# Reshaping a nanobody against ribosomal protein bS6

The target is bS6, a protein of the small ribosomal subunit, from Candidatus Levybacteria: MRKYQLVVVLKPDLKKDQKDKLFTDVKKLMGNVSGDKLESLGEKKLSYPIKRERRGEFAVLAFEADNIAQDFNKRIGIKEEVLRHLLVRN

The starting binder is a 124-residue nanobody: QVQLVESGGGLVQAGGSLRLSCAASRRDGIIFRMAWFRQAPGKEREFVAKIDFIGRTTTYGDSVKGRFTISRDNAEYLVYLQMDSLKPEDTAVYYCAALVVEDLGDGLRPGYYWGQGTQVTVSS

Co-folded model of the target and the binder:
Amino acid sequence: MRKYQLVVVLKPDLKKDQKDKLFTDVKKLMGNVSGDKLESLGEKKLSYPIKRERRGEFAVLAFEADNIAQDFNKRIGIKEEVLRHLLVRN
Amino acid sequence: QVQLVESGGGLVQAGGSLRLSCAASRRDGIIFRMAWFRQAPGKEREFVAKIDFIGRTTTYGDSVKGRFTISRDNAEYLVYLQMDSLKPEDTAVYYCAALVVEDLGDGLRPGYYWGQGTQVTVSS
Repeated sequence: MRKYQLVVVLKPDLKKDQKDKLFTDVKKLMGNVSGDKLESLGEKKLSYPIKRERRGEFAVLAFEADNIAQDFNKRIGIKEEVLRHLLVRN
Repeated sequence: QVQLVESGGGLVQAGGSLRLSCAASRRDGIIFRMAWFRQAPGKEREFVAKIDFIGRTTTYGDSVKGRFTISRDNAEYLVYLQMDSLKPEDTAVYYCAALVVEDLGDGLRPGYYWGQGTQVTVSS
């Protein structure tokens, strides 16, 4: 198992239930993950507007997995709530 | 851009203690990890310790486990290396490093930054 961190920039003003559903969906897109921990880094100004948003909530999902679904980057990119993402491998 | 400044190096007798500090200045982006490495004359750079800011995990090199402790300030990107039970073989230049994720307009990108180092000398 390898350790990963998924950095996301989310639309501002998502409610808790919206974020909970989003991260449930995101984990399903990844495949079989374990030991996940989500940490919000707060809302920050964006260096330029993304999907007409000037601010975004930065968050990191730390987790372990043997592998990540090959189509993960494509499918998370479709999510309206996700302005940016980056998967970081340890 | 992120600039890293180490401090706290110096001369100390074997068995003694020293605390190094590393401060990130001109902080842009998200600092994911800060770490200490060291390099003695004629040797390759050696991993000493790292602290992940996400998940709060610490990891140590085998040669320093139980003697060194890495920690961070709660409010700032300021990291400490507490070095106890120092030995002459701990003599080296100690470097701070950081893994930073930045938004560069076309996406998020990881970047690695290094300080200029601080000398630690342990005399017998």

Residues are numbered sequentially along each chain, not by an antibody scheme. The site lies mostly on the target's strands, where Val7, Val9, Leu41, Phe58, Val60 and Leu86 offer a nonpolar surface alongside polar residues such as Gln5, Glu39 and Arg84. All three of the binder's CDR loops make contact.

Nothing here was measured: every structure and every effect on binding is a computed prediction. Each variant is compared with the baseline, the best design up to that point.

## I54L

What happens to binding when the binder carries I54L? It probably stays level, so Ile54 remains. In CDR2, isoleucine rests against the target's Glu39 and Val60, while leucine keeps only Glu39. A new salt bridge from binder Asp103 to target Arg84 may offset that loss.

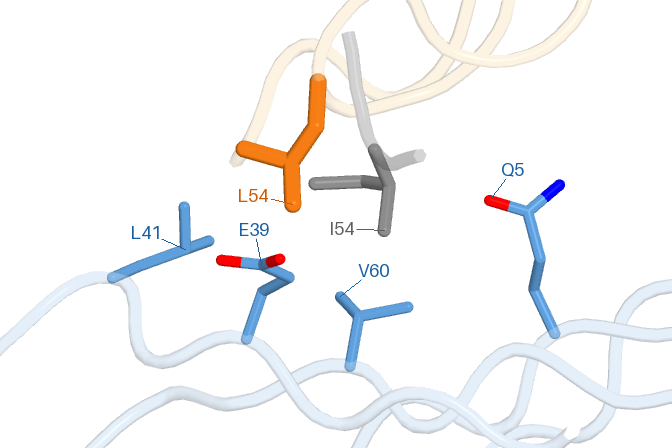
I54L near target Gln5, Glu39, Leu41 and Val60, with the old side chain gray, the new one orange and target residues blue. The close-ups each come from a single predicted structure, whose polar contacts are dashed; the text counts only contacts that most of the models share.

## F32L

How does F32L rate as a change to binding? Beneficial, most likely, and it joins the baseline. In CDR1, leucine keeps phenylalanine's contacts with target Gln5, Val7 and Val60 and adds Val88.

Elsewhere, binder Ile54 reaches target Ala62, binder Val101 meets target Val7, and binder Asp103 hydrogen-bonds to the backbone of target Ser47. The smaller, branched side chain may let the loops settle more closely.

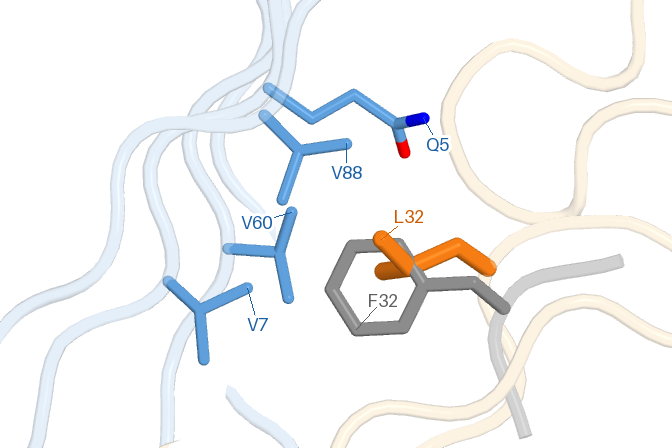
F32L among target Gln5, Val7, Val60 and Val88.

## T57H

Is T57H worth making? Not for binding: no real difference is expected, and Thr57 stays. Either residue at this CDR2 position only grazes target Lys3. A hydrogen bond gained between binder Asp103 and target Ser47 brings no evident benefit.

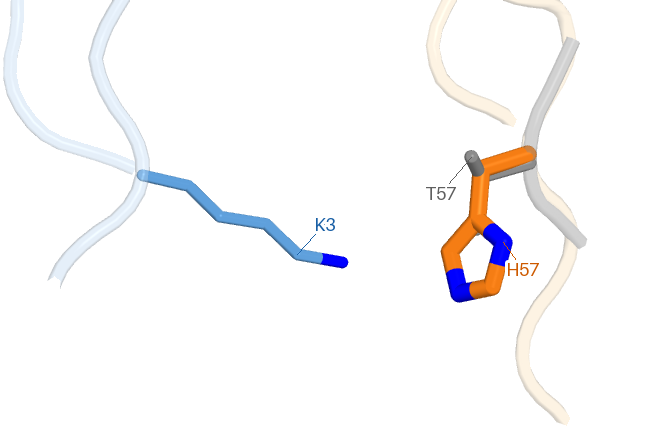
T57H beside target Lys3.

## G105W and P110A

Is binding preserved, improved or reduced after G105W and P110A? Improved, by prediction, and both CDR3 changes are carried forward. Gly105 makes a backbone hydrogen bond to target Arg84; in this model, Trp105 instead lies against target Tyr48. Binder Pro110 leans on target Leu86, whereas alanine only brushes Leu86 and Val88.

Covering the tyrosine ring could explain the gain, but the changes arrive together, so neither can take the credit.

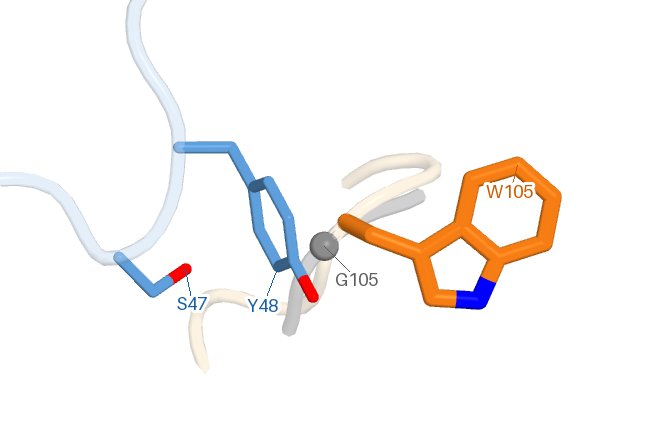
G105W beside target Ser47 and Tyr48.

## D103E

Is the D103E variant likely to gain or lose affinity? Likely to gain, and it becomes the baseline. In CDR3, Asp103 hydrogen-bonds with target Ser47, touches Phe58 and forms a salt bridge with Arg84.

Glutamate gives up the bridge and a bond made by its own backbone. It still holds Ser47's side chain and backbone, keeps Phe58 and adds target Leu46. The extra methylene may give it a better fit along this target loop.

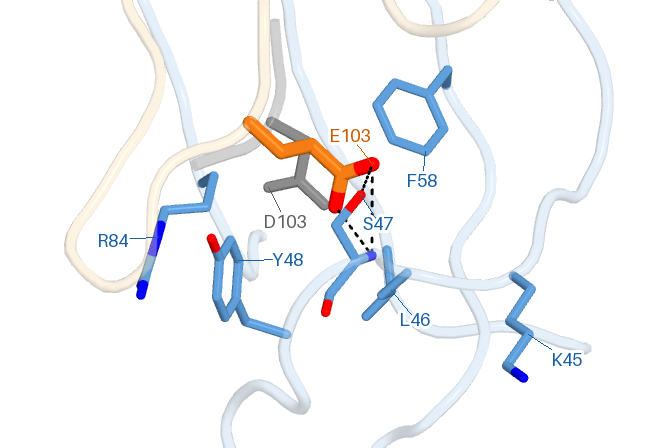
D103E with target Leu46, Ser47, Phe58 and Arg84.

## I30W

What does I30W do to binding? It probably weakens it, so Ile30 stays. In CDR1, tryptophan keeps isoleucine's contacts with target Leu41 and Phe58 and adds Lys44, but binder Leu32 loses target Val60. The bulky ring may nudge its neighbor out of place.

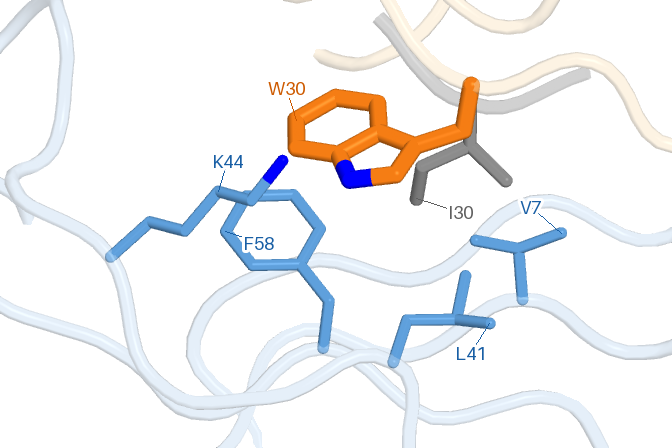
I30W near target Val7, Leu41, Lys44 and Phe58.

## D28N

How should D28N be rated for binding? Neutral, most likely, and it is not kept. Neither residue at this CDR1 position makes lasting contact with the target, which may be why removing the charge matters little.

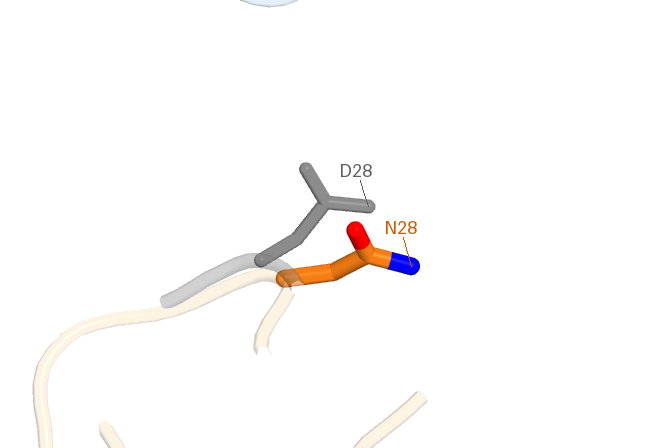
D28N, with no target residue close enough to draw.

## W105P

Is W105P worth a try? No shift in binding is expected, so Trp105 remains. Here both residues sit against target Tyr48 and make a backbone hydrogen bond to Arg84. A much smaller ring apparently serves this part of CDR3 about as well.

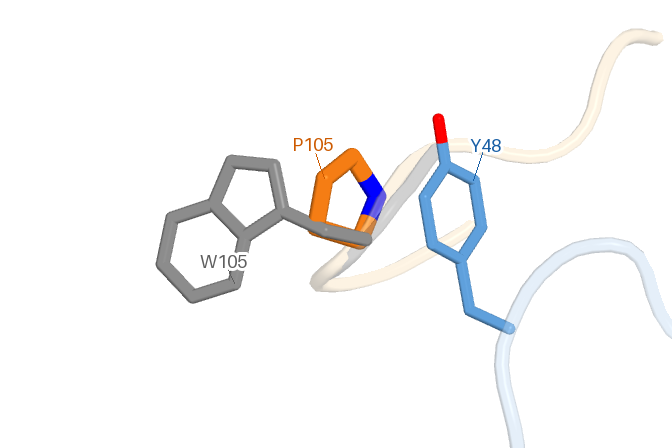
W105P beside target Tyr48.

## I54E and V101L

Do I54E and V101L preserve, improve or reduce binding? They are predicted to reduce it, and both are dropped. In CDR2, Glu54 keeps target Glu39 and Val60 but loses Ala62. In CDR3, Leu101 keeps target Val7 but trades Leu86 for Phe58.

Binder Ile30 gains target Lys44, while binder Leu32 loses target Gln5, Val60 and Val88. Repulsion between the glutamates or crowding by the larger leucine could be responsible; this variant cannot separate them.

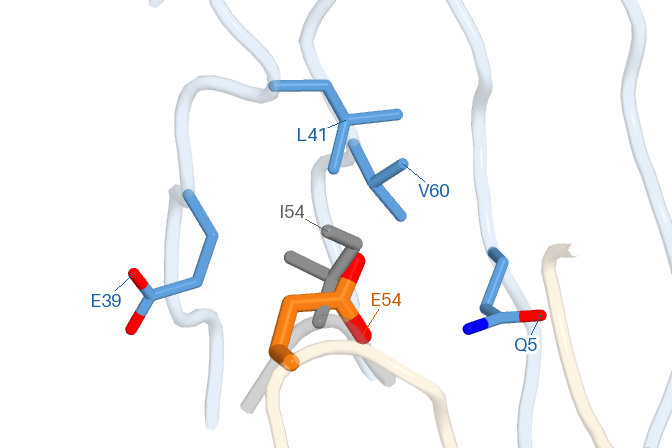
I54E near target Gln5, Glu39, Leu41 and Val60, with the old binder laid onto the new pose.

## A110S

Should A110S gain or lose affinity? Likely neither, and Ala110 stays. Both side chains only skim target Leu86 and Val88, so the added hydroxyl seems to have little to do at this CDR3 position.

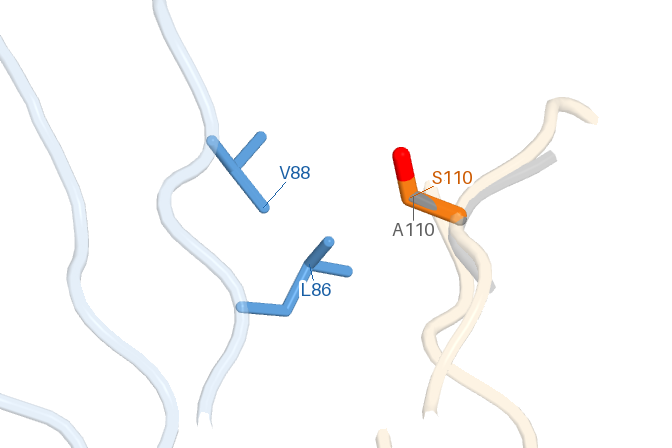
A110S near target Leu86 and Val88.

## E103D and L104P

What happens to binding with E103D and L104P together? It probably deteriorates, so neither CDR3 change is kept. Asp103 regains the salt bridge to target Arg84 but lets go of Leu46, Ser47 and Phe58. Pro104 makes a backbone hydrogen bond to target Tyr48, which leucine hardly reaches, and binder Lys50 loses its bond to target Asn90.

The result fits the earlier preference for glutamate at 103, though proline's rigid backbone may contribute.

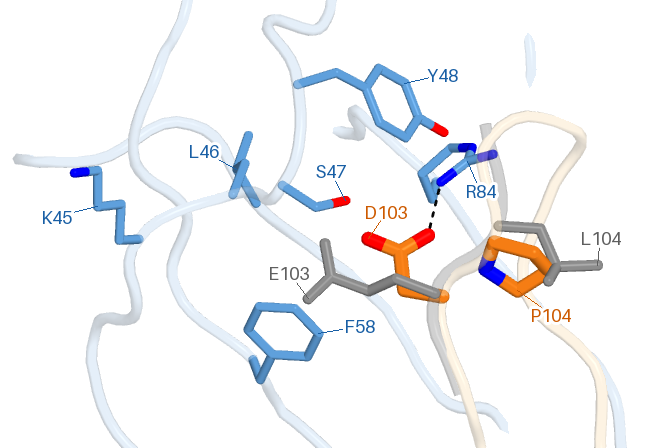
E103D and L104P with target Leu46, Ser47, Tyr48, Phe58 and Arg84.

## L32N

How does L32N rate for binding? Very harmful, most likely, and Leu32 stays. Leucine's packing against target Gln5, Val7, Val60 and Val88 gives way to a hydrogen bond with Gln5. Asparagine is similar in size, so the probable problem is a polar amide facing valines.

Binder Arg33 and Asp52 gain hydrogen bonds to the target's Arg89 backbone and Asn90, respectively, without rescuing the variant. Binder Lys50 also loses target Asn90, and binder Glu103 loses target Phe58.

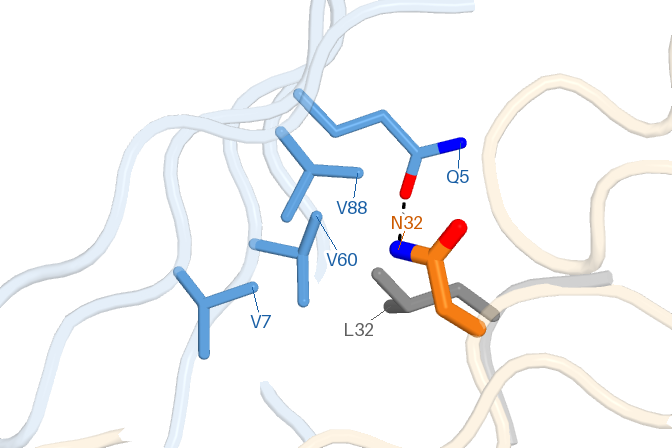
L32N among target Gln5, Val7, Val60 and Val88.

## R109E

Would R109E be worthwhile? Not for binding, which is expected to hold steady, so Arg109 remains. Either charge at this CDR3 position has only glancing contact with target Leu86. The bond from binder Lys50 to target Asn90 disappears at no apparent cost.

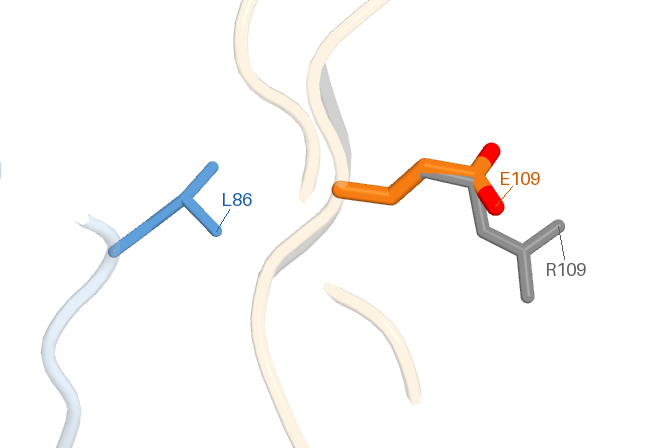
R109E beside target Leu86.

## E103G

Is binding preserved, improved or reduced following E103G? Reduced, the model predicts, and Glu103 stays. Glycine loses the packing against target Leu46, Ser47 and Phe58 and the hydrogen bonds to Ser47. Binder Leu108 also loses target Val9, and binder Lys50 loses target Asn90. The glutamate may help hold the rest of CDR3 in position.

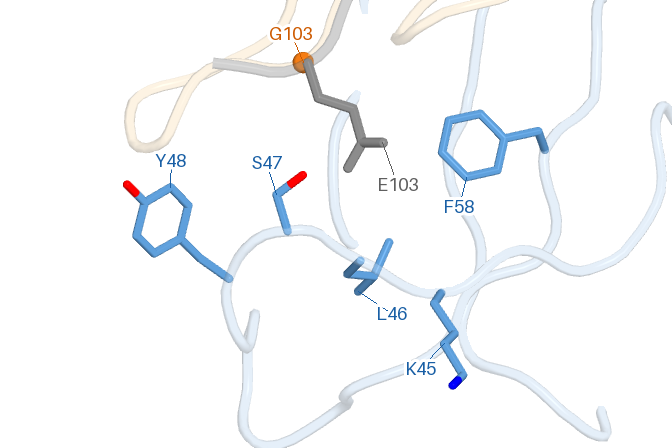
E103G near target Leu46, Ser47 and Phe58.

## G55T

Is the G55T variant likely to gain or lose affinity? Likely to gain, and Thr55 enters the baseline. Glycine only grazes target Lys37, and threonine only grazes Lys37 and Ala62, so direct contact explains little.

Nearby, binder Asp52 gains a hydrogen bond to target Gln5, the backbone of binder Ile54 bonds to target Lys37, and binder Arg33 settles against target Asn90. Binder Leu32, Lys50 and Ile54 lose target Gln5, Asn90 and Ala62, respectively. Replacing flexible glycine may favor a better CDR2 shape.

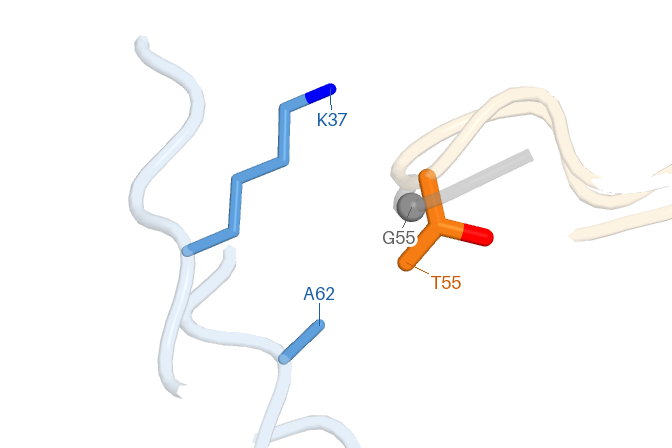
G55T near target Lys37 and Ala62.

## W105F

What happens to binding when the binder carries W105F? It probably stays level, and Trp105 is retained. Phenylalanine keeps both the contact with target Tyr48 and the backbone hydrogen bond to Arg84, again suggesting that tryptophan's full bulk is unnecessary.

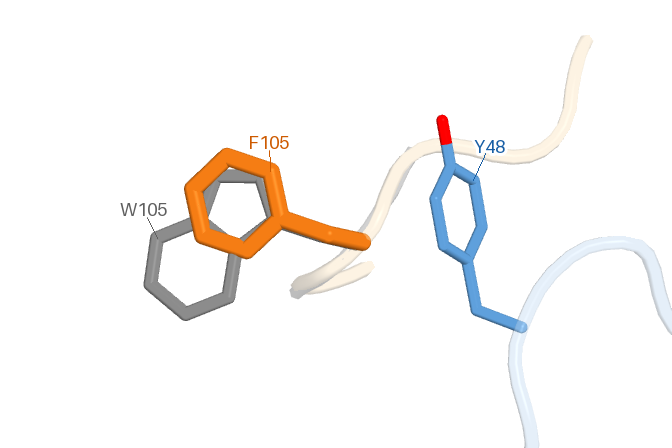
W105F beside target Tyr48.

## What this target wants from a binder

The best design carries F32L, G55T, D103E, G105W and P110A. It is predicted to bind far better than the start, with a confidently modelled interface.

Its sequence is: QVQLVESGGGLVQAGGSLRLSCAASRRDGIILRMAWFRQAPGKEREFVAKIDFITRTTTYGDSVKGRFTISRDNAEYLVYLQMDSLKPEDTAVYYCAALVVEELWDGLRAGYYWGQGTQVTVSS

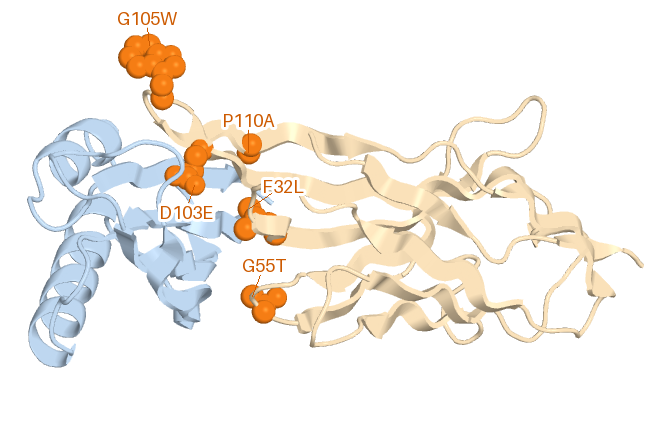
The final complex, with the target pale blue, the binder pale orange and side chains that differ from the start as orange spheres.

The predictions favor medium-sized nonpolar side chains against the target's strands. Binder Leu32 covers target Val7, Val60 and Val88. The binder's Ile30, Ile54 and Val101 extend that patch, and its Leu108 spans target Val7, Val9, Arg84, His85 and Leu86.

Around this core, they favor glutamate at binder position 103 to reach the target's Ser47 loop, and threonine over glycine at 55. At binder position 105, tryptophan, phenylalanine and proline serve about equally against target Tyr48. Binder Arg33 and Asp52 hydrogen-bond to target Asn90 and Gln5, respectively, while binder Arg56 forms a salt bridge with target Glu39 despite lying near the positive Lys37.

Above all, the predictions argue against polar asparagine at binder position 32. They also disfavor tryptophan at 30, shorter side chains at 103, and I54E combined with V101L. The changes tried at 28, 57 and 109, which scarcely meet the target if at all, make little predicted difference.